User: The target is an archaeal DUF192 domain-containing protein, possibly just one domain of it. Where does this 94-residue minibinder sit on it?

Target: MIQNKTKNKILTDESKLLSNPWEQSKGLMFSKKKGDYGLIFDFGKERQVSLHMFFVFYSIDVLFLDSNKKVVDMKQGFKPFTTYTAKKRVKYVLELPNKVISLTNTSLGDLISIK

Starting binder: SRKELKAAYRRALRDARELRRQSGAAARILYAAYSLQSFILARRLGLDEETLERRRRIAERYLAKVEAEEETLTEDQREFVRRMRETMDEVEAQ

Backbone model:
């Protein structure tokens, strides 16, 4: 479960922490769209991150978190065949179903809980 | 936009170059994936015929190489490779 603690909203009920290099590299490539499911990338330390949507055929929302799990950047409606570079160094990336950010009123500075 | 497509194209080529120095089935599969992605983007950008043929040839060559390794792949990797072949076939049928 991924929750926005600041807004007291559930972002997704189901989640998976990607821990091995193959899973992190594959991400959502060639996956089927899932409505209540989030992918969690933990990079171990804050770093510059650049994402791509190669072979992902649906839009998603993305949250970028610092080491305190505070939202420091967001990408809403991240489209297929595009790339995005986070504006801040981050320790976590959350790939969420499209529109979850707007539906939960998630904002920069919000605190995220990953359970 | 054409600017976003160009950035994605350069990114696919860069990611493929970085993978050439890595070993293992996962690296070879990802190299094939980024090579296929660069071919798709080159077509969408309408690049010249020489570039399109070069990207097509590289994408096909490395996709075929990972398909030939099927016996050593995990089932998850085999499915990924199968999906790449389906994508290549769809692109070339257009």
């Amino acid at each position: 479960m991924i929750q926005n603690k600041t807004k007291n909203k559930i972002l997704t009920d189901e989640s998976k922490l990607l821990s091995n290099p193959w899973e992190q590299s594959k991400g959502l490539m060639f996956s089927k769209k899932k409505g209540d499911y989030g992918l969690i990338f933990d990079f171990g330390k804050e770093r510059q991150v650049s994402l791509h949507m190669f072979f992902v055929f649906y839009s998603i929302d993305v949250l970028f978190l610092d080491s305190n799990k505070k939202v420091v950047d967001m990408k809403q409606g991240f489209k297929p065949f595009t790339t995005y570079t986070a504006k801040k160094r981050v320790k976590y990336v959350l790939e969420l179903p499209n529109k979850v950010i707007s539906l939960t009123n998630t904002s920069l500075g919000d605190l995220i809980s990953i359970k | 936009s054409r600017k976003e497509l160009k950035a994605a194209y350069r990114r696919a080529l860069r990611d493929a170059r970085e993978l050439r120095r890595q070993s293992g089935a996962a690296a070879r599969i990802l190299y094939a994936a980024y090579s296929l992605q660069s071919f798709i983007l080159a077509r969408r950008l309408g690049l010249d015929e020489e570039t399109l043929e070069r990207r097509r040839r590289i994408a096909e060559r490395y996709l075929a190489k990972v398909e030939a390794e099927e016996e050593t792949l995990t089932e998850d990797q085999r499915e990924f490779v199968r999906r790449m072949r389906e994508t290549m076939d769809e692109v070339e049928a257009q």

Model: It covers a site rich in aromatic side chains. Target Trp22, Lys26, Met29 and Phe30 form a patch that mainly meets binder helix 4. Target loop residues Phe54, Phe55 and Phe81 meet helix 2, while strand residues Ser50, His52 and Thr83 face helix 1. All structures and changes in binding described here are computational predictions, with no measurement to confirm them.

User: With that binder as the parent sequence, what do Asp15Phe, Tyr34Lys, Leu36Met and Arg44Val do?

Model: They give a large predicted loss. In the parent, binder Tyr34 hydrogen-bonds to target His52 and lies against Met29 and Phe54. Lysine may suit that largely nonpolar surface poorly, but the variant cannot be placed reliably, so its contacts are unknown.

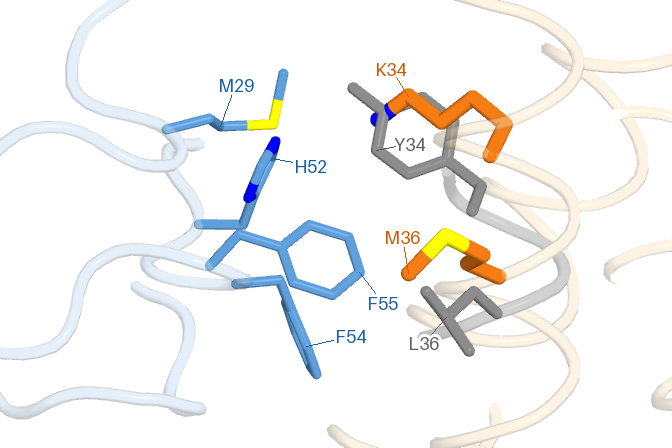
Tyr34Lys and Leu36Met near target Met29, His52, Phe54 and Phe55, with old side chains gray, new ones orange and target residues blue. These views use one predicted model apiece and draw its polar contacts as dashes; the text follows the consensus of the predictions, so the two can differ.

User: What about Leu30Asp, Arg44Leu, Asp76Glu and Thr87Ile?

Model: This variant is predicted to be strongly deleterious, and no dependable complex emerges. Binder Leu30, on helix 2, originally rests against target Trp22 and Ser25. Burying a carboxylate there could be costly, although the other substitutions may contribute.

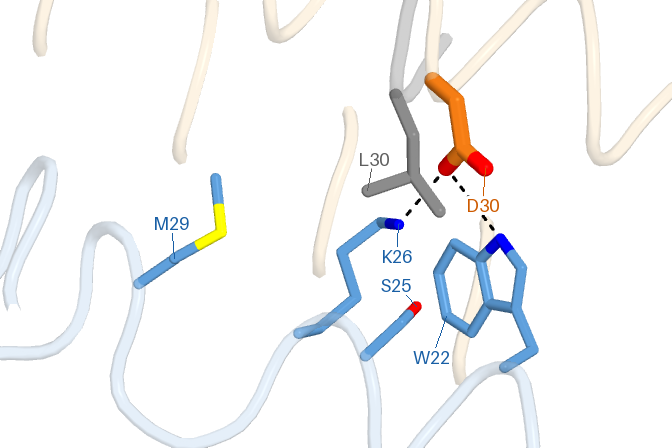
Leu30Asp beside target Trp22, Ser25, Lys26 and Met29.

User: How do Ala8Leu and Gln37Leu fare?

Model: The result is a predicted loss. Binder Leu37 keeps glutamine's contacts with target Phe54, Phe55 and Phe81, and binder Leu8 fills space beside target Phe54, Thr82 and Thr83. However, binder Ala12 loses its packing with target Phe54, as does binder Tyr34 with target His52. The added bulk may disturb the surrounding fit.

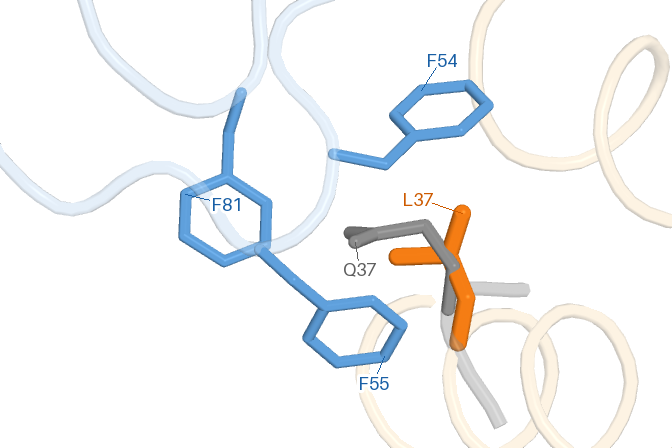
Gln37Leu among target Phe54, Phe55 and Phe81.

User: And Leu36Asn with Arg44Val?

Model: That pair is predicted to be deleterious. Both are on helix 2, where Asn36 only grazes target Phe55, which leucine covered, and Val44 lacks arginine's contact with target Phe81. Binder Ile40 and Thr87 pick up contacts, apparently too little to compensate.

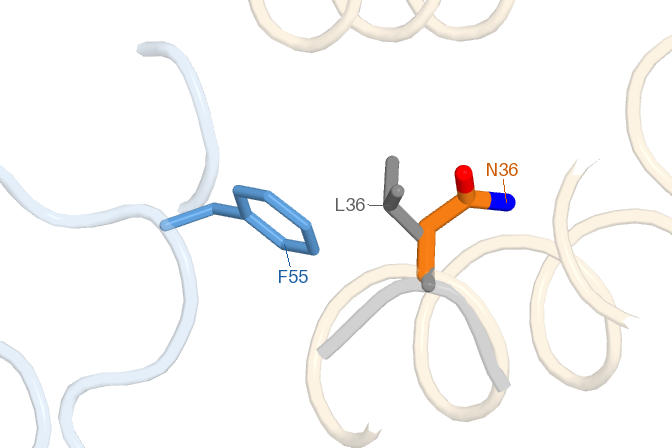
Leu36Asn next to target Phe55.

User: What happens with Arg11Gly and Leu36Phe?

Model: A large loss is predicted. Binder Arg11, on helix 1, hydrogen-bonds to both the backbone and side chain of target Ser50 and lies along His52, Phe54 and Thr83. Glycine offers none of this. Since binder Phe36 still meets target Phe55, the missing arginine is the likelier cause.

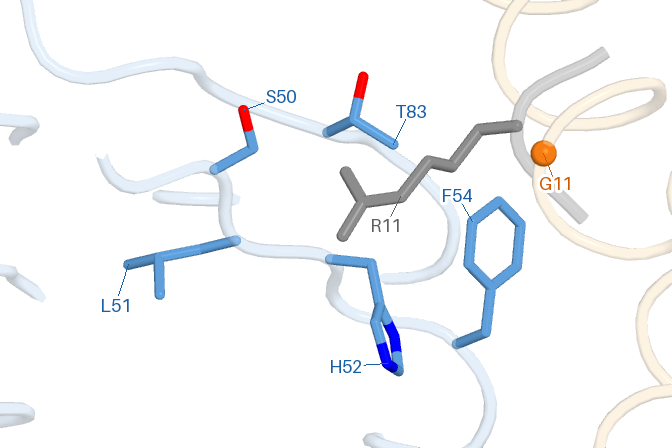
Arg11Gly opposite target Ser50, His52, Phe54 and Thr83.

User: Suppose the substitutions are Glu4His, Tyr34Glu, Asp76Asn and Phe80Gly.

Model: They are predicted to be highly deleterious, leaving the binder's placement uncertain. On the parent's helix 4, Phe80 nestles among target Trp22, Lys26, Met29 and Phe30, and binder Asp76 forms a salt bridge with target Lys26. Removing that ring and charge, along with binder Tyr34, plausibly undermines both patches.

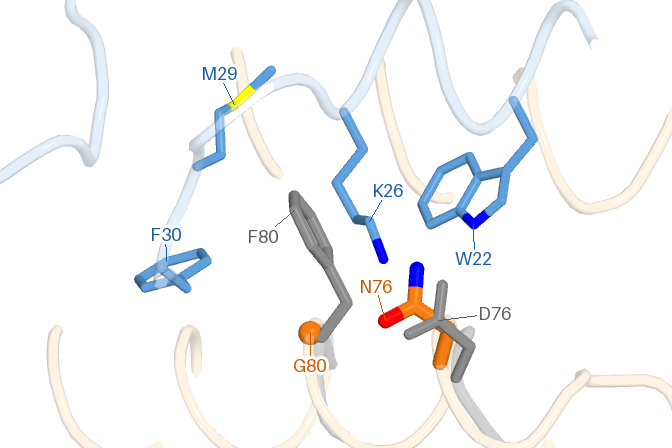
Asp76Asn and Phe80Gly, overlaid on the parent's pose, with target Trp22, Lys26, Met29 and Phe30.

User: What do Leu19Ala and Gln37Val do?

Model: They bring a predicted gain, and this variant becomes the parent sequence. Binder Val37 touches target Phe54, Phe55 and Phe81 just as glutamine did, and a compact nonpolar group may suit those rings better than an amide. Binder position 19, on helix 1, has no persistent target contact either way, but its contribution cannot be separated.

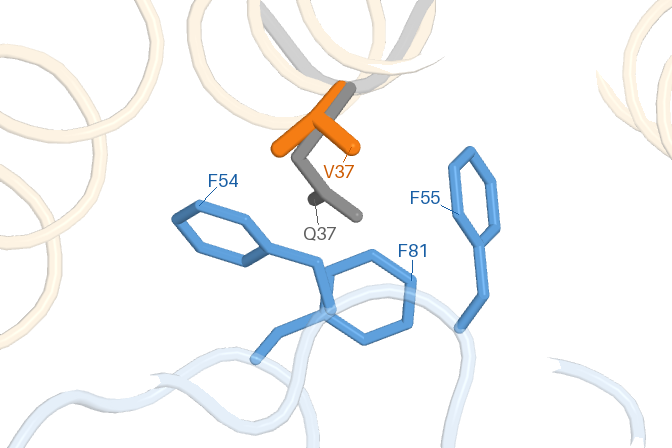
Gln37Val among target Phe54, Phe55 and Phe81.

User: How about Tyr34Met and Phe80Tyr?

Model: The prediction is a large loss. Binder Met34 keeps target Phe54 but gives up Met29 and the hydrogen bond to His52, while binder Leu30 comes away from target Trp22 and Ser25. Binder Tyr80 retains the ring's contacts and adds a hydrogen bond to the backbone of target Met29, which does not rescue the pair.

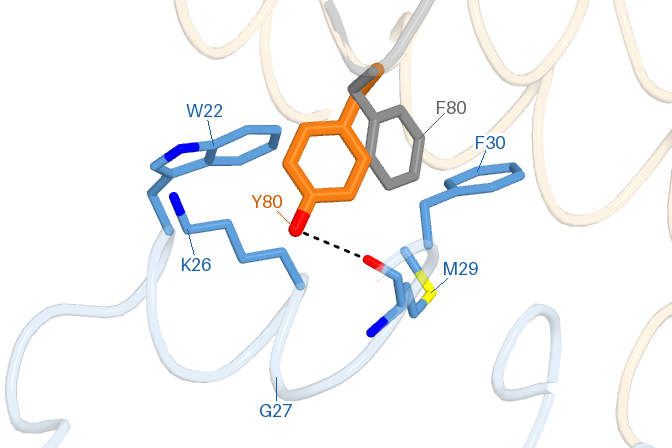
Phe80Tyr with target Trp22, Lys26, Met29 and Phe30.

User: And Phe80Tyr paired with Arg83Tyr?

Model: This too is predicted to be strongly deleterious. Binder Tyr80 again bonds to target Met29, while binder Tyr83 stays against target Phe30 without arginine's backbone hydrogen bond. The contacts hardly explain so large an effect. Burying the hydroxyl at binder position 80 may carry a cost, but neither variant isolates it.

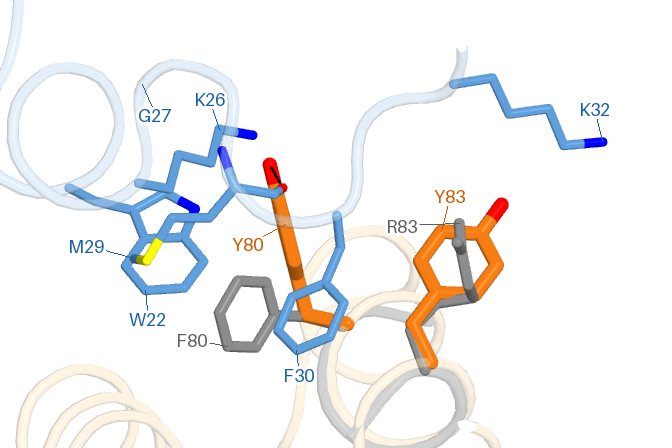
Phe80Tyr and Arg83Tyr near target Trp22, Lys26, Met29 and Phe30.

User: What follows from Ala12Asn, Leu30Met, Phe80Val and Arg83Met?

Model: A large predicted loss follows, with no trustworthy arrangement to inspect. Valine probably underfills the space of binder Phe80, and asparagine brings a polar group to where binder Ala12 meets target Phe54.

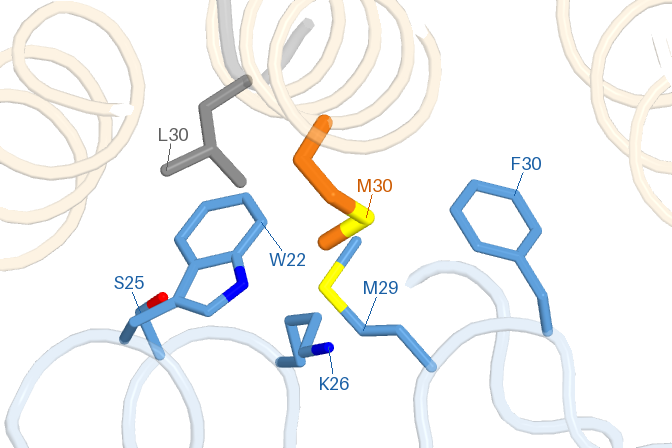
Leu30Met beside target Trp22, Ser25, Lys26, Met29 and Phe30.

User: Consider Asp15Leu, Ala26Met, Ala33Val and Leu36Pro.

Model: Together they are predicted to be very deleterious. Binder Met26 gains packing with target Pro21 and Trp22, and binder Val33 with target Phe55. Yet binder Pro36 scarcely reaches that ring, and binder Arg11 loses its bond to the target Ser50 backbone. Proline lacks a backbone amide hydrogen and may distort helix 2.

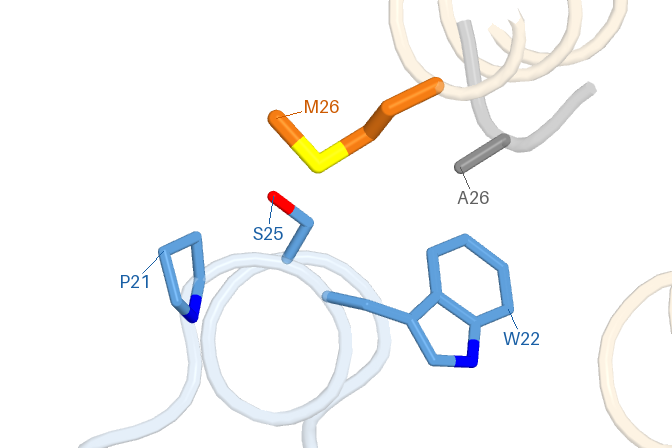
Ala26Met near target Pro21, Trp22 and Ser25.

User: What is expected of Arg11Glu with Arg44Lys?

Model: They amount to a predicted loss. Binder Glu11 still touches target Phe54 and Thr83, but loses His52 and both hydrogen bonds to Ser50, consistent with a shorter side chain lacking arginine's donors. Binder Lys44 preserves the charge but not the contact with target Phe81, perhaps because it has no flat guanidinium group.

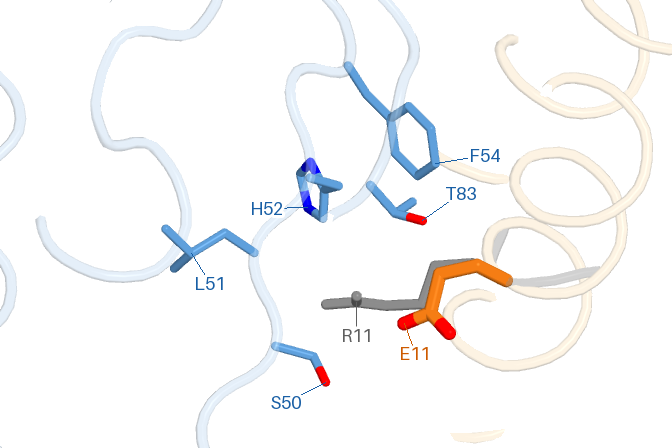
Arg11Glu opposite target Ser50, His52, Phe54 and Thr83.

User: How do Asp15Ser, Leu30Lys, Gln77Ser and Phe80Leu compare with the parent sequence?

Model: They show a large predicted loss. Binder Leu80 reaches target Trp22 and Phe30, but no longer Lys26 or Met29. Target Trp22 keeps contact with binder Lys30, yet loses most of its contact with position 77 and its hydrogen bond to binder Asp76. This patch seems to need fuller coverage.

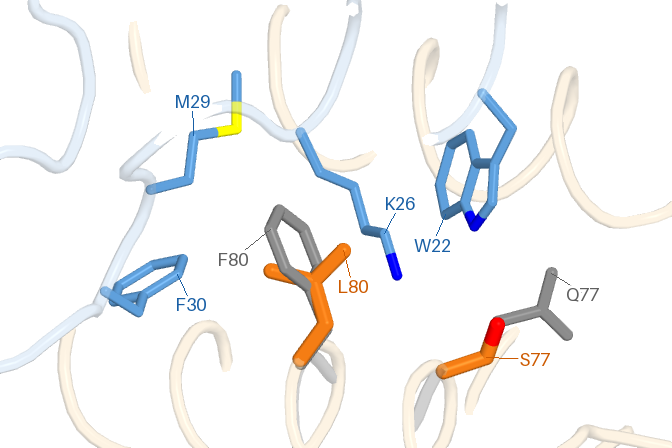
Phe80Leu and Gln77Ser with target Trp22, Lys26, Met29 and Phe30.

User: What about Ala26Glu, Val37Thr, Asp76Leu and Phe80His?

Model: The combination is predicted to be strongly deleterious, and the binder shifts on the target. Binder Glu26 takes over the salt bridge to target Lys26 from position 76. Of their former partners, binder His80 keeps only target Phe30, and binder Thr37 only target Phe54. The new ion pair apparently cannot make up for the lost packing.

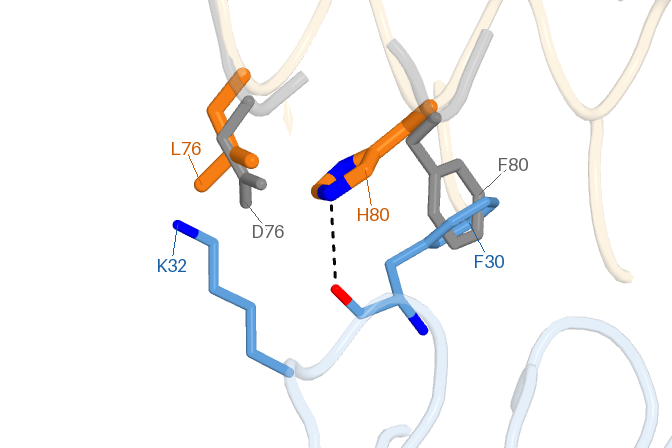
Phe80His and Asp76Leu near target Phe30 and Lys32, with the old binder overlaid on the new pose.

User: And Asp15Asn, Leu41Glu, Phe80His and Arg83Asp?

Model: The predicted loss is large, and the modelled complex is too uncertain to read. In the parent, binder Leu41 and Arg83 lie against target Phe81 and Phe30, respectively. Carboxylates are probably poor partners for those rings, and histidine also makes binder position 80 more polar.

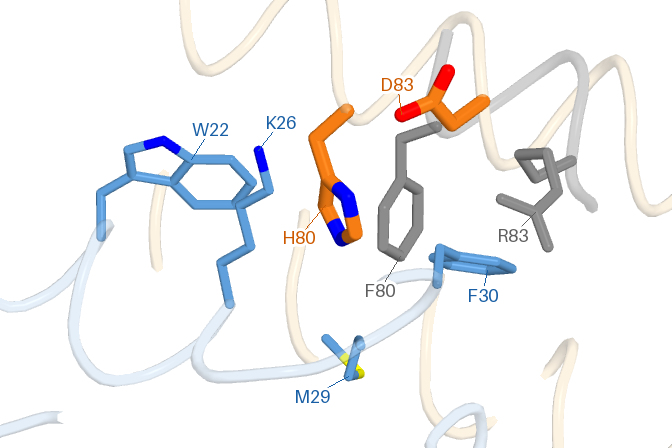
Phe80His and Arg83Asp with target Trp22, Lys26, Met29 and Phe30.

User: What do Arg11Gln, Arg44Lys, Leu73Phe and Arg83Leu do?

Model: They are predicted to be deleterious. Binder Gln11 retains only target Thr83, and target Phe81 loses binder residues 37, 41 and 44, so either change could be responsible. Binder Leu83 still covers target Phe30, without the hydrogen bond, while binder Phe73 sits in a loop with no lasting target contact.

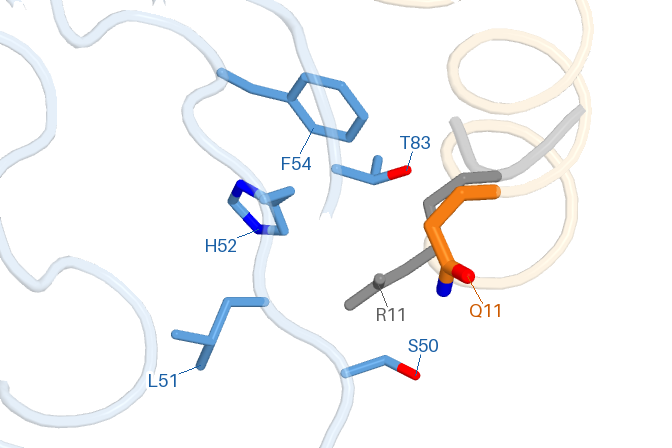
Arg11Gln opposite target Ser50, His52, Phe54 and Thr83.

User: How about Val37Ala, Glu49Pro, Arg83Leu and Met84Ala?

Model: This variant is predicted to be beneficial and becomes the parent sequence. Binder Ala37 keeps target Phe54 and Phe55 while releasing Phe81. Binder Leu41 now reaches target Phe54, and binder Thr87 reaches target Phe55, so smaller side chains may let the helices settle closer. Binder Leu83 and Ala84 both touch target Phe30, though arginine's hydrogen bond is gone, and binder Pro49, on helix 3, makes no stable target contact. No single substitution can take the credit.

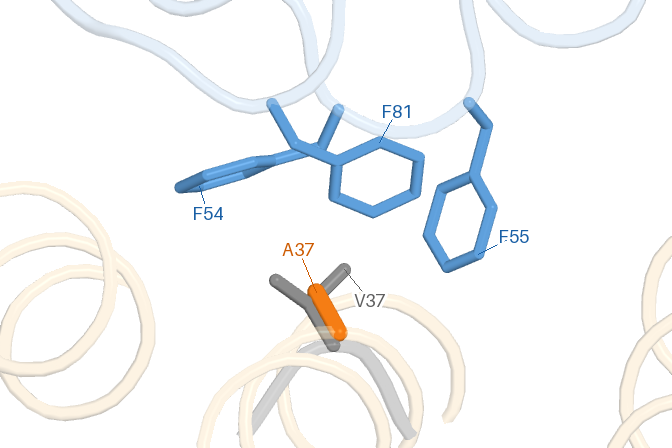
Val37Ala among target Phe54, Phe55 and Phe81.

User: What happens with Ala12His, Leu30Val, Asp76Glu and Leu83Arg?

Model: They produce a large predicted loss, even though binder Arg83 restores the bond to target Phe30. Binder Val30 loses target Trp22, and binder Glu76 keeps its salt bridge but approaches the like charge of target Glu23. Binder Arg11 loses target His52, Phe54 and one bond to Ser50, possibly because the neighboring binder His12 crowds it.

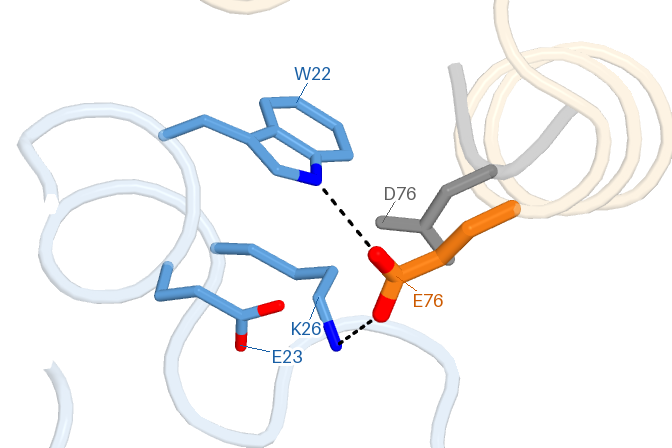
Asp76Glu near target Trp22, Glu23 and Lys26.

User: Which design comes out best overall?

Model: It is the one carrying Leu19Ala, Gln37Ala, Glu49Pro, Arg83Leu and Met84Ala, a large predicted gain over the start with a confidently modelled interface.

Final binder: SRKELKAAYRRALRDAREARRQSGAAARILYAAYSLASFILARRLGLDPETLERRRRIAERYLAKVEAEEETLTEDQREFVRLARETMDEVEAQ

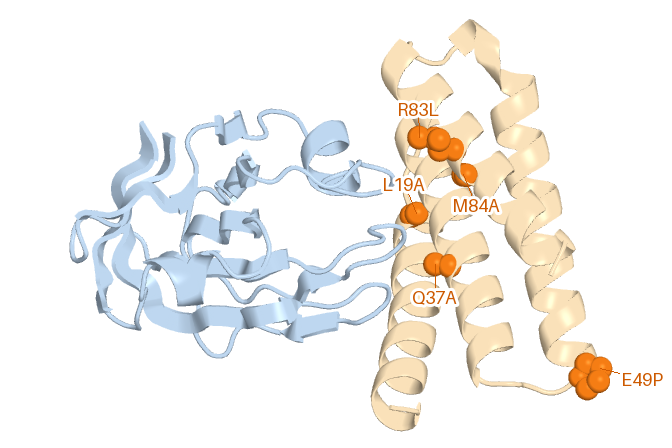
The whole final complex, with the target pale blue, the binder pale orange and side chains that differ from the start as orange spheres.

User: What does this target want from a binder?

Model: The predictions favor close nonpolar packing around the target's aromatic rings, supported by a few polar anchors. Every variant combines substitutions, so preferences at single positions are inferences.

The favored anchors are binder Arg11, whose long side chain hydrogen-bonds to target Ser50, binder Tyr34, which offers target His52 a ring and a hydroxyl, and binder Asp76, a short acid meeting target Trp22 and Lys26. Binder Phe80 and Leu30 supply the packing around target Trp22, and every variant replacing either shows a large predicted loss.

Against target Phe54, Phe55 and Phe81, the predictions favor small nonpolar residues at binder positions 12 and 37, surrounded by binder Leu36, Ile40, Leu41 and Arg44. Beside target Phe30, leucine and alanine serve at binder positions 83 and 84 without a hydrogen bond.

They disfavor new charges against the aromatic patches, extra bulk at binder positions 8 and 12, proline within helix 2, and giving up an anchor for a new contact elsewhere.